A proline in one helix of a bacterial quinol monooxygenase marks the site addressed here, which continues through a loop into a strand. The binder is a nanobody, numbered sequentially rather than by an antibody scheme.

Target: MIHVVATVELNPGTREAFLAEFNKLVPTVLAEVGCVSYTPTIDFEPAIPGQTAMGPDRVVVVEQWQSIENLAAHGAAPHMKAYRQAVKPYVRGMELRILQAA

Starting nanobody: QVQLVESGGGLVQAGGSLRLSCAASGFTLSNYAVHWYRQAPGKEREWVAAIVWNKDVTHYADSVKGRFTISRDNAKNTVYLQMNSLKPEDTAVYYCNVKRVSRSGEENSYWGQGTQVTVSS

Computed backbone of the complex, before any changes:
Amino acid sequence: MIHVVATVELNPGTREAFLAEFNKLVPTVLAEVGCVSYTPTIDFEPAIPGQTAMGPDRVVVVEQWQSIENLAAHGAAPHMKAYRQAVKPYVRGMELRILQAA
Amino acid sequence: QVQLVESGGGLVQAGGSLRLSCAASGFTLSNYAVHWYRQAPGKEREWVAAIVWNKDVTHYADSVKGRFTISRDNAKNTVYLQMNSLKPEDTAVYYCNVKRVSRSGEENSYWGQGTQVTVSS
């Protein structure tokens, strides 16, 4: 099981538009061989004591994949190319953490 | 030949329940992700629920969490959507979508014709 935490940095005020495009993508990613889960996340409201806020201009995508090969295929997929073009006006950057159980 | 047949729609009072079925022939459903979508009059089609591959991992839109349950019976090659605590805003045509994206990125996608669900107050 491969766990992925992708932090998407967005241009100010664009999160709603980004999520509209992202949510169109999610059903196709869930249909990829080896995809277990693929979830865009934002800060939980109301805030919990001790919570570090990510703020209004970030989305964290939490993912689970059966294998690293499945994740590699995901990165190269045509629907991911199309998605990256669609969200290009909104995205300032991305940080990718690829994790395994300790 | 490949076919998807949705059934189980109808008229129900608010608070009631329905179970939708999506039965497949010509291919094995457990090799695919199965989605339910719905479309209300004048609105865009929206995603409702998914069951992912042969792991039976399920996902739900926030608007239906706790009320709807997607499941599958591999022996019958059928996916179900159990809809409980129905509300008037659940009124829509419900579509089954069967989809797989290969490791090379090739997409196979099939849609049923839809089944009407009408929830009266």

All structures are models, and every effect on binding is a computed estimate that no experiment has tested. Edits are always to the nanobody, and each variant is compared with the parent sequence, the best design up to that point.

In CDR1, H35 rests on target P27 and hydrogen-bonds to its backbone. In CDR3, V101 contacts target A31 and E32 and makes backbone hydrogen bonds with A31 and V33. What does H35W/V101Y do?

Prediction: A large loss, with no reliable placement on the target. Two bulkier rings may overcrowd closely fitted positions.

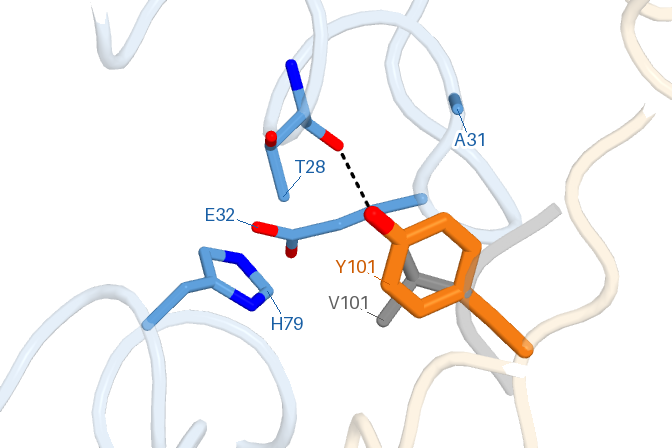
V101Y near target A31 and E32, with old side chains gray, new ones orange and target residues blue. Only one of the repeated predictions is pictured each time, with dashes for its possible hydrogen bonds; a bond that most other predictions lack is treated as absent in the text.

Next to V101, S102 only grazes target V33. How does V101S/S102Y fare?

Prediction: The modelled interface deteriorates sharply, leaving the binding mode uncertain. Serine may supply too little nonpolar surface, though the tyrosine could also be responsible.

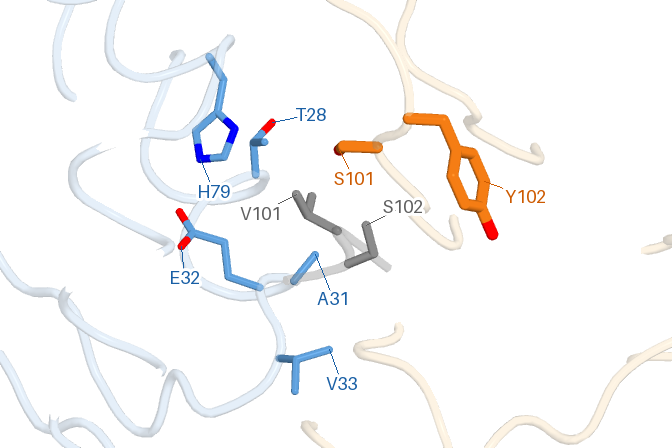
V101S/S102Y overlaid on the parent pose, near target A31, E32 and V33.

In CDR2, W53 lies against target E32 and V33 and hydrogen-bonds to the E32 backbone, while K55 has no consistent partner. What follows from H35W/W53K/K55Y?

Prediction: A much weaker binder is expected, and no dependable pose emerges. Disturbing the hydrogen bonds of both H35 and W53 may contribute.

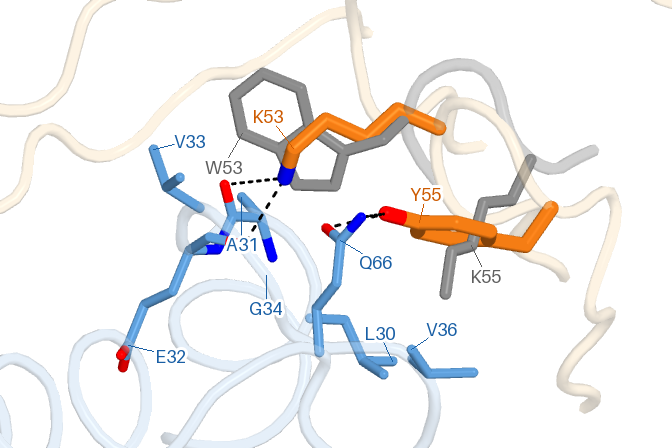
W53K and K55Y near target E32, V33 and Q66.

Also in CDR2, V57 contacts target V36, while H59 contacts target L30 and S37 and hydrogen-bonds to the V36 backbone. What about H35E/V57P/H59R?

Prediction: The combination is predicted to be severely damaging, with docking unresolved. Both histidines give way to charged residues and proline constrains the backbone, any of which might spoil the fit.

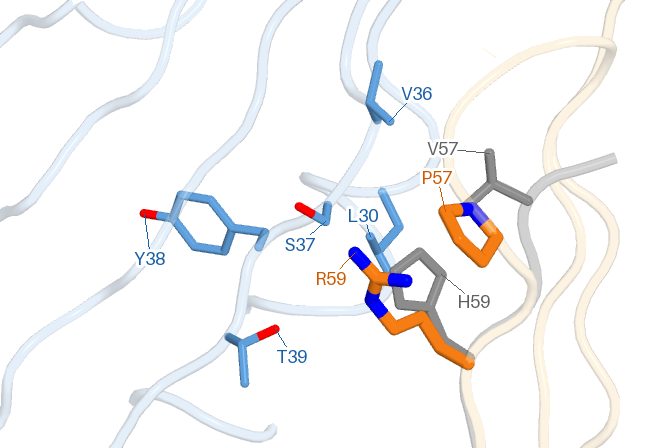
H59R and V57P overlaid on the parent pose, near target L30, V36 and S37.

What happens when V57A shortens the side chain facing target V36?

Prediction: A gain, and this variant becomes the parent sequence. A57 only brushes V36, so added contact here does not explain the result. A smaller residue may let CDR2 settle more comfortably.

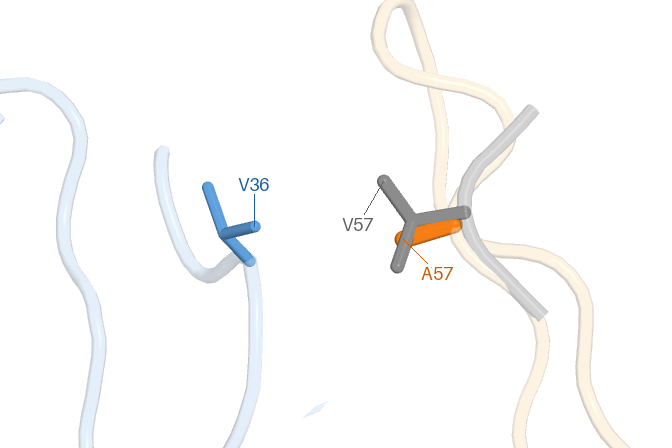
V57A beside target V36.

K55 now contacts target Q66, and V101 still sits against target A31 and E32. What is the effect of K55I/V101R?

Prediction: A steep loss, with no trustworthy complex. A long, charged arginine may be a poor substitute for compact valine, although its effect is not isolated.

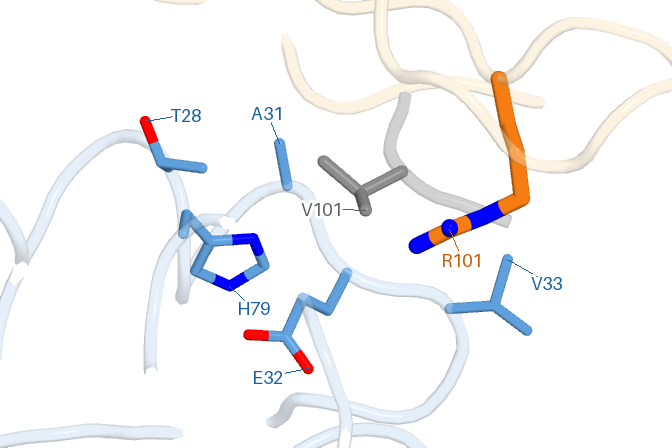
V101R overlaid on the parent pose, near target A31, E32 and V33.

A33 in CDR1 contacts target A31, and G105 in CDR3 skims target P78. How does A33G/G105Q compare?

Prediction: Binding is expected to be far weaker, and the pose becomes uncertain. Removing the alanine methyl could leave a gap, while replacing glycine could restrict CDR3.

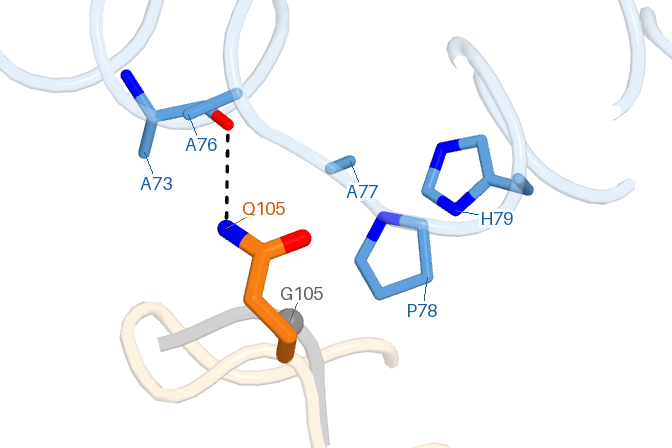
G105Q near target A73, P78 and H79.

H59 lies along the target strand. In CDR3, R103 contacts target V33 and E107 lightly touches target T28. What does H59F/R103I/E107N do?

Prediction: The modelled interface deteriorates greatly, with no clear docking position. Phenylalanine lacks histidine's hydrogen-bonding nitrogens, which is one plausible cause.

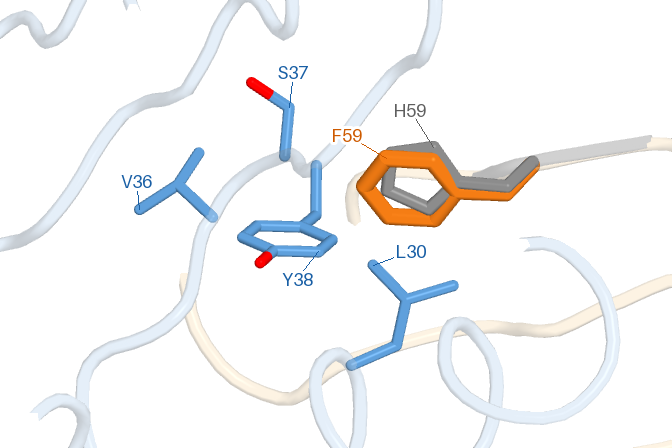
H59F overlaid on the parent pose, near target L30, V36 and S37.

V101, S102 and R103 run along target A31 to V33. What comes of V101Q/S102Y/R103S?

Prediction: A large loss, again without a credible pose. Changing three consecutive residues may disturb the backbone pairing at binder position 101.

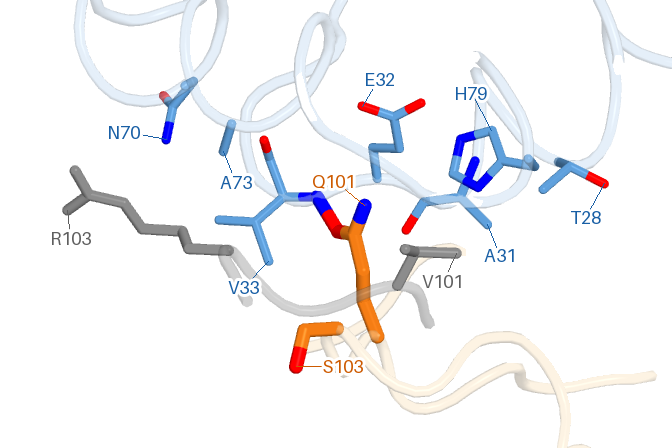
V101Q and R103S near target A31, E32, V33 and A73.

A50 in CDR2, A57 and E107 make only glancing contact with target L30, V36 and T28, respectively. How does A50F/A57L/E107F fare?

Prediction: The set is predicted to be highly damaging, and its placement is unreliable. A light contact need not mean there is room for a large hydrophobic group.

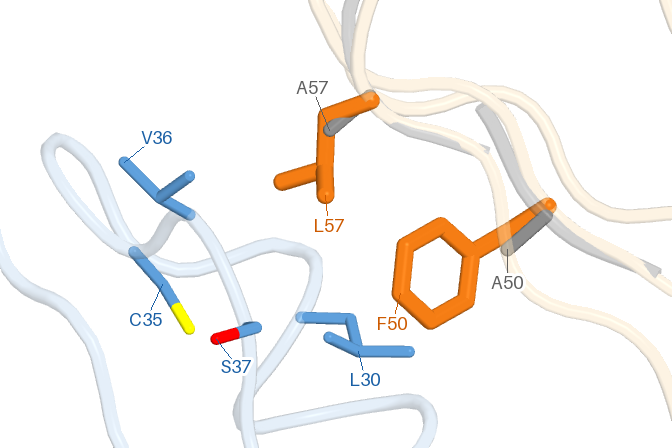
A50F and A57L overlaid on the parent pose, near target L30 and V36.

W53 now leans on target V33 and G34, and its neighbor N54 hydrogen-bonds to target Q66. What does W53H/N54S bring?

Prediction: The modelled interface improves, and both edits are carried forward. H53 has no lasting contact, but S54 hydrogen-bonds to target Q66 and the C35 backbone and nestles against G34 and V36. K55 reaches target M1, and A57 closes on target V36. Smaller side chains may allow a closer approach, though neither edit is tested alone.

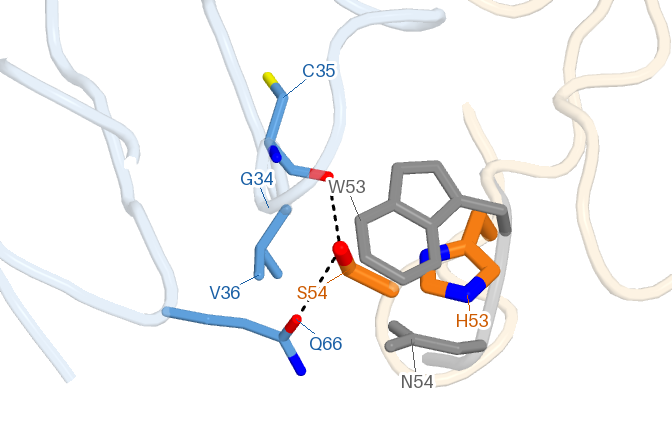
N54S/W53H near target G34, C35, V36 and Q66, with the old binder overlaid on the new pose.

R103 rests on target V33. What is the effect of R103I?

Prediction: The edit is tolerated, with about the same modelled binding, and is not kept. I103 contacts target V33 and also A73. The arginine's charge appears dispensable.

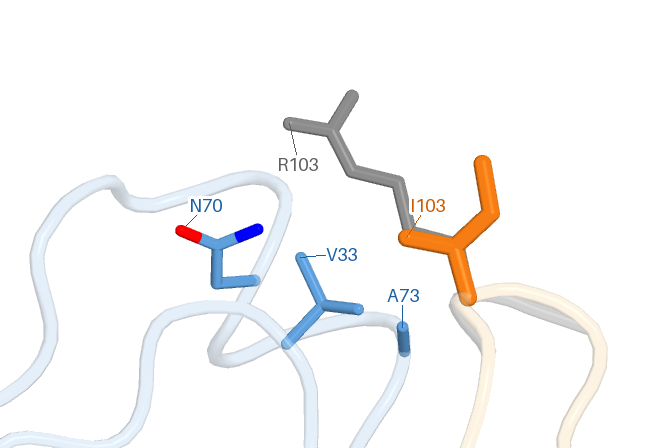
R103I near target V33, N70 and A73.

K55 lies against target M1. How does K55I compare?

Prediction: This variant is expected to be a weaker binder. I55 contacts target V36 and H53 picks up target V33, but S54 and A57 both lose V36. Isoleucine's branch near the backbone may displace these neighbors.

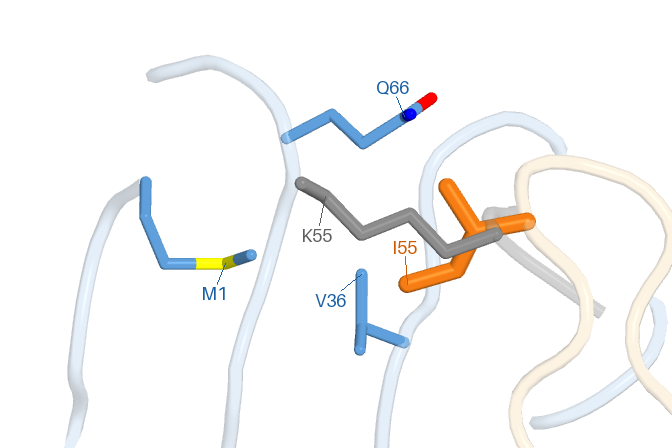
K55I near target M1, V36 and Q66.

K55 contacts target M1, K99 in CDR3 contacts target A31, and R103 contacts target V33. What follows from K55L/K99M/R103L?

Prediction: A gain, giving a new parent sequence. L55 meets target V36 without displacing S54 or A57, M99 spans target T28 and A31, and L103 stays on target V33. Uncharged side chains plausibly suit these largely nonpolar partners, but the credit cannot be divided.

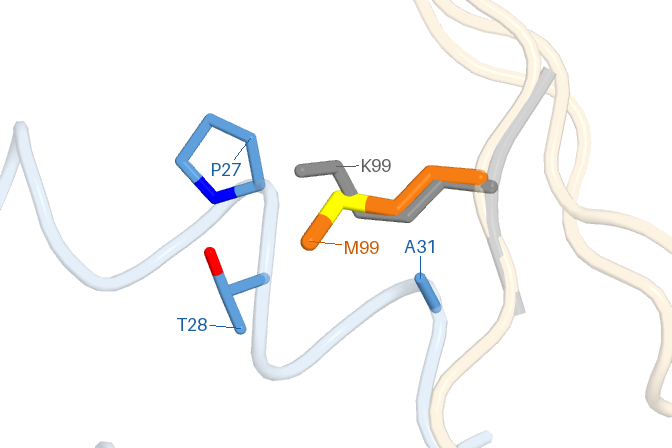
K99M near target P27, T28 and A31.

V101 still pairs with the backbone of target A31 and V33 and touches E32. What does V101D do?

Prediction: A large loss. D101 holds no stable contact, L103 shifts from target V33 to E32, and H35 loses a contact with target L30. New hydrogen bonds from S102 to target H79 and the A31 backbone do not compensate. Aspartate is probably costly to bury, especially near the acidic E32.

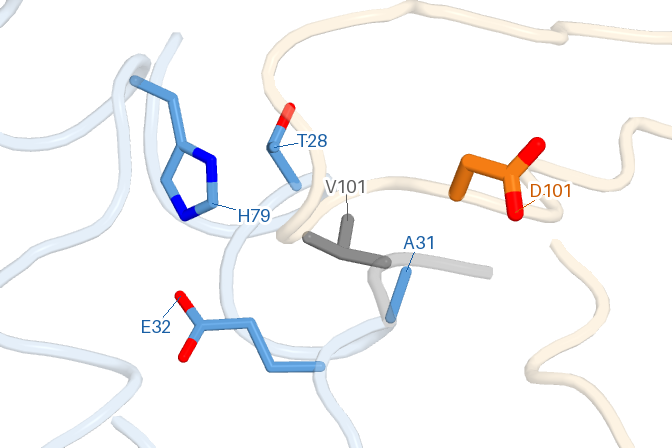
V101D near target A31, E32 and H79.

A50 just reaches target L30. How does A50T fare?

Prediction: Modelled binding is essentially unchanged, and the parent sequence stays. T50 sits more firmly on L30, but H35 loses that residue and framework W47 loses target P27. The changes seem to cancel.

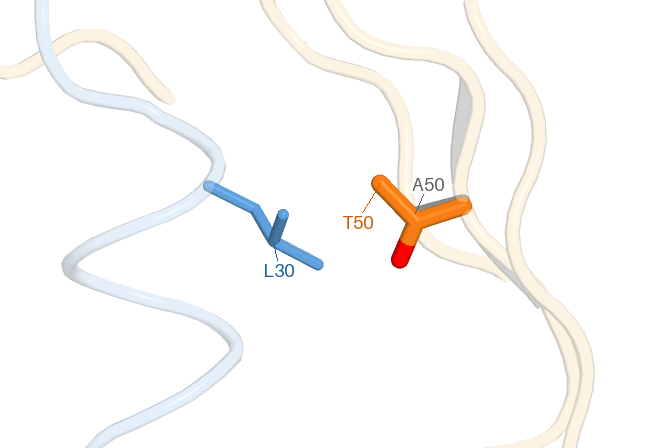
A50T beside target L30.

S54 hydrogen-bonds to target Q66 and the G34 and C35 backbone, and contacts V36. What comes of S54K?

Prediction: The edit is predicted to be damaging. K54 finds no regular partner, and H35 loses target L30. Lysine is probably too long to reproduce serine's close hydrogen bonds.

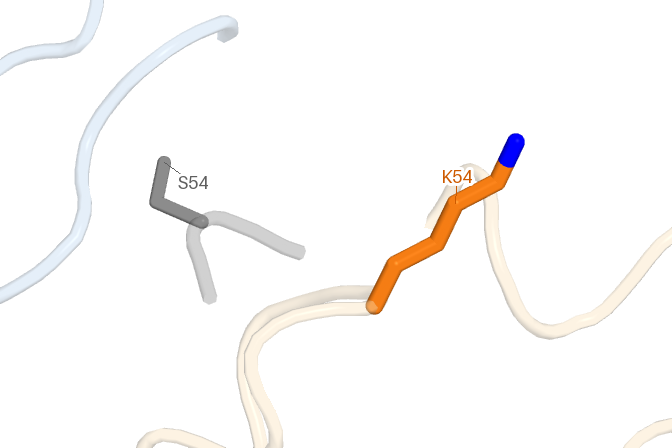
S54K with the old binder overlaid on the new pose and no target residue near enough to draw.

A33 contacts target A31, H59 holds target L30, V36 and S37, and R100 in CDR3 grazes target A31 and V33. What about A33L/H59W/R100K?

Prediction: A far weaker binder is expected, with no well-defined pose. The enlarged side chains at 33 and 59 may crowd the interface.

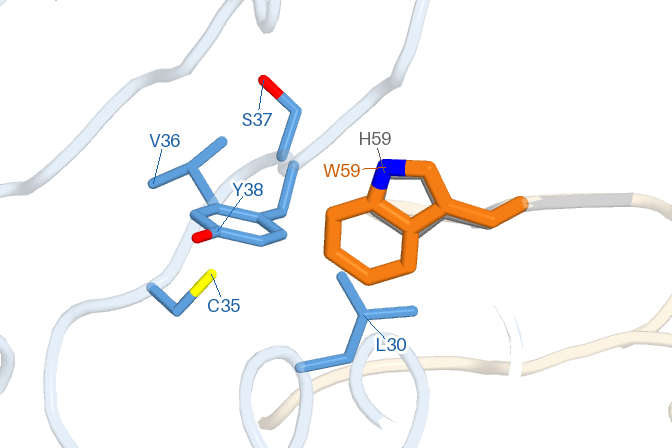
H59W overlaid on the parent pose, near target L30, V36 and S37.

The best design overall carries W53H/N54S/K55L/V57A/K99M/R103L. It is predicted to be a much stronger binder than the starting nanobody, and its interface is modelled with confidence.

Final nanobody: QVQLVESGGGLVQAGGSLRLSCAASGFTLSNYAVHWYRQAPGKEREWVAAIVHSLDATHYADSVKGRFTISRDNAKNTVYLQMNSLKPEDTAVYYCNVMRVSLSGEENSYWGQGTQVTVSS

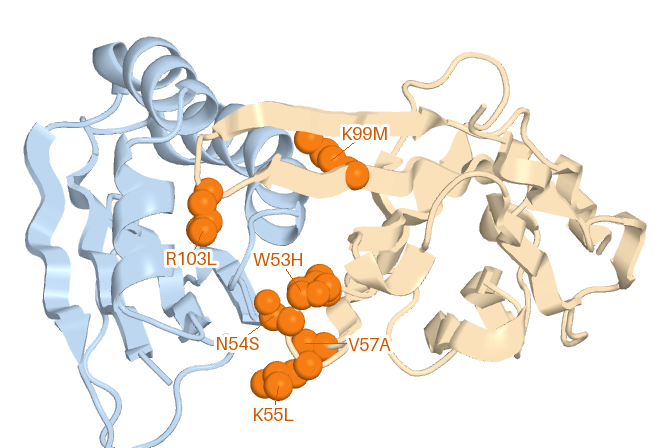
The final complex, with the target pale blue, the binder pale orange and changed side chains as orange spheres.

For this target, the predictions favor compact nonpolar contacts combined with hydrogen bonds to its backbone. Binder H35 and framework Y37 and W47 surround target P27, while V52 and H59 cover target L30. Both histidines bond to the target backbone and appear worth keeping, as does A33 against target A31, although all three were changed only alongside other edits.

In CDR3, the models favor a small hydrophobic valine at 101, where the backbone pairs with target A31 and V33. Methionine at 99 and leucine at 103 are favored as part of a set with leucine at 55. In CDR2, they favor a small hydrogen-bonding serine at 54 for target G34, C35 and Q66, and alanine at 57 beside target V36.

The predictions argue against aspartate at 101, lysine at 54 and isoleucine at 55 and, less directly, against added bulk at 33, 35, 57, 59 and 101. An extra contact is not favored in itself, particularly when it costs a neighboring residue its own.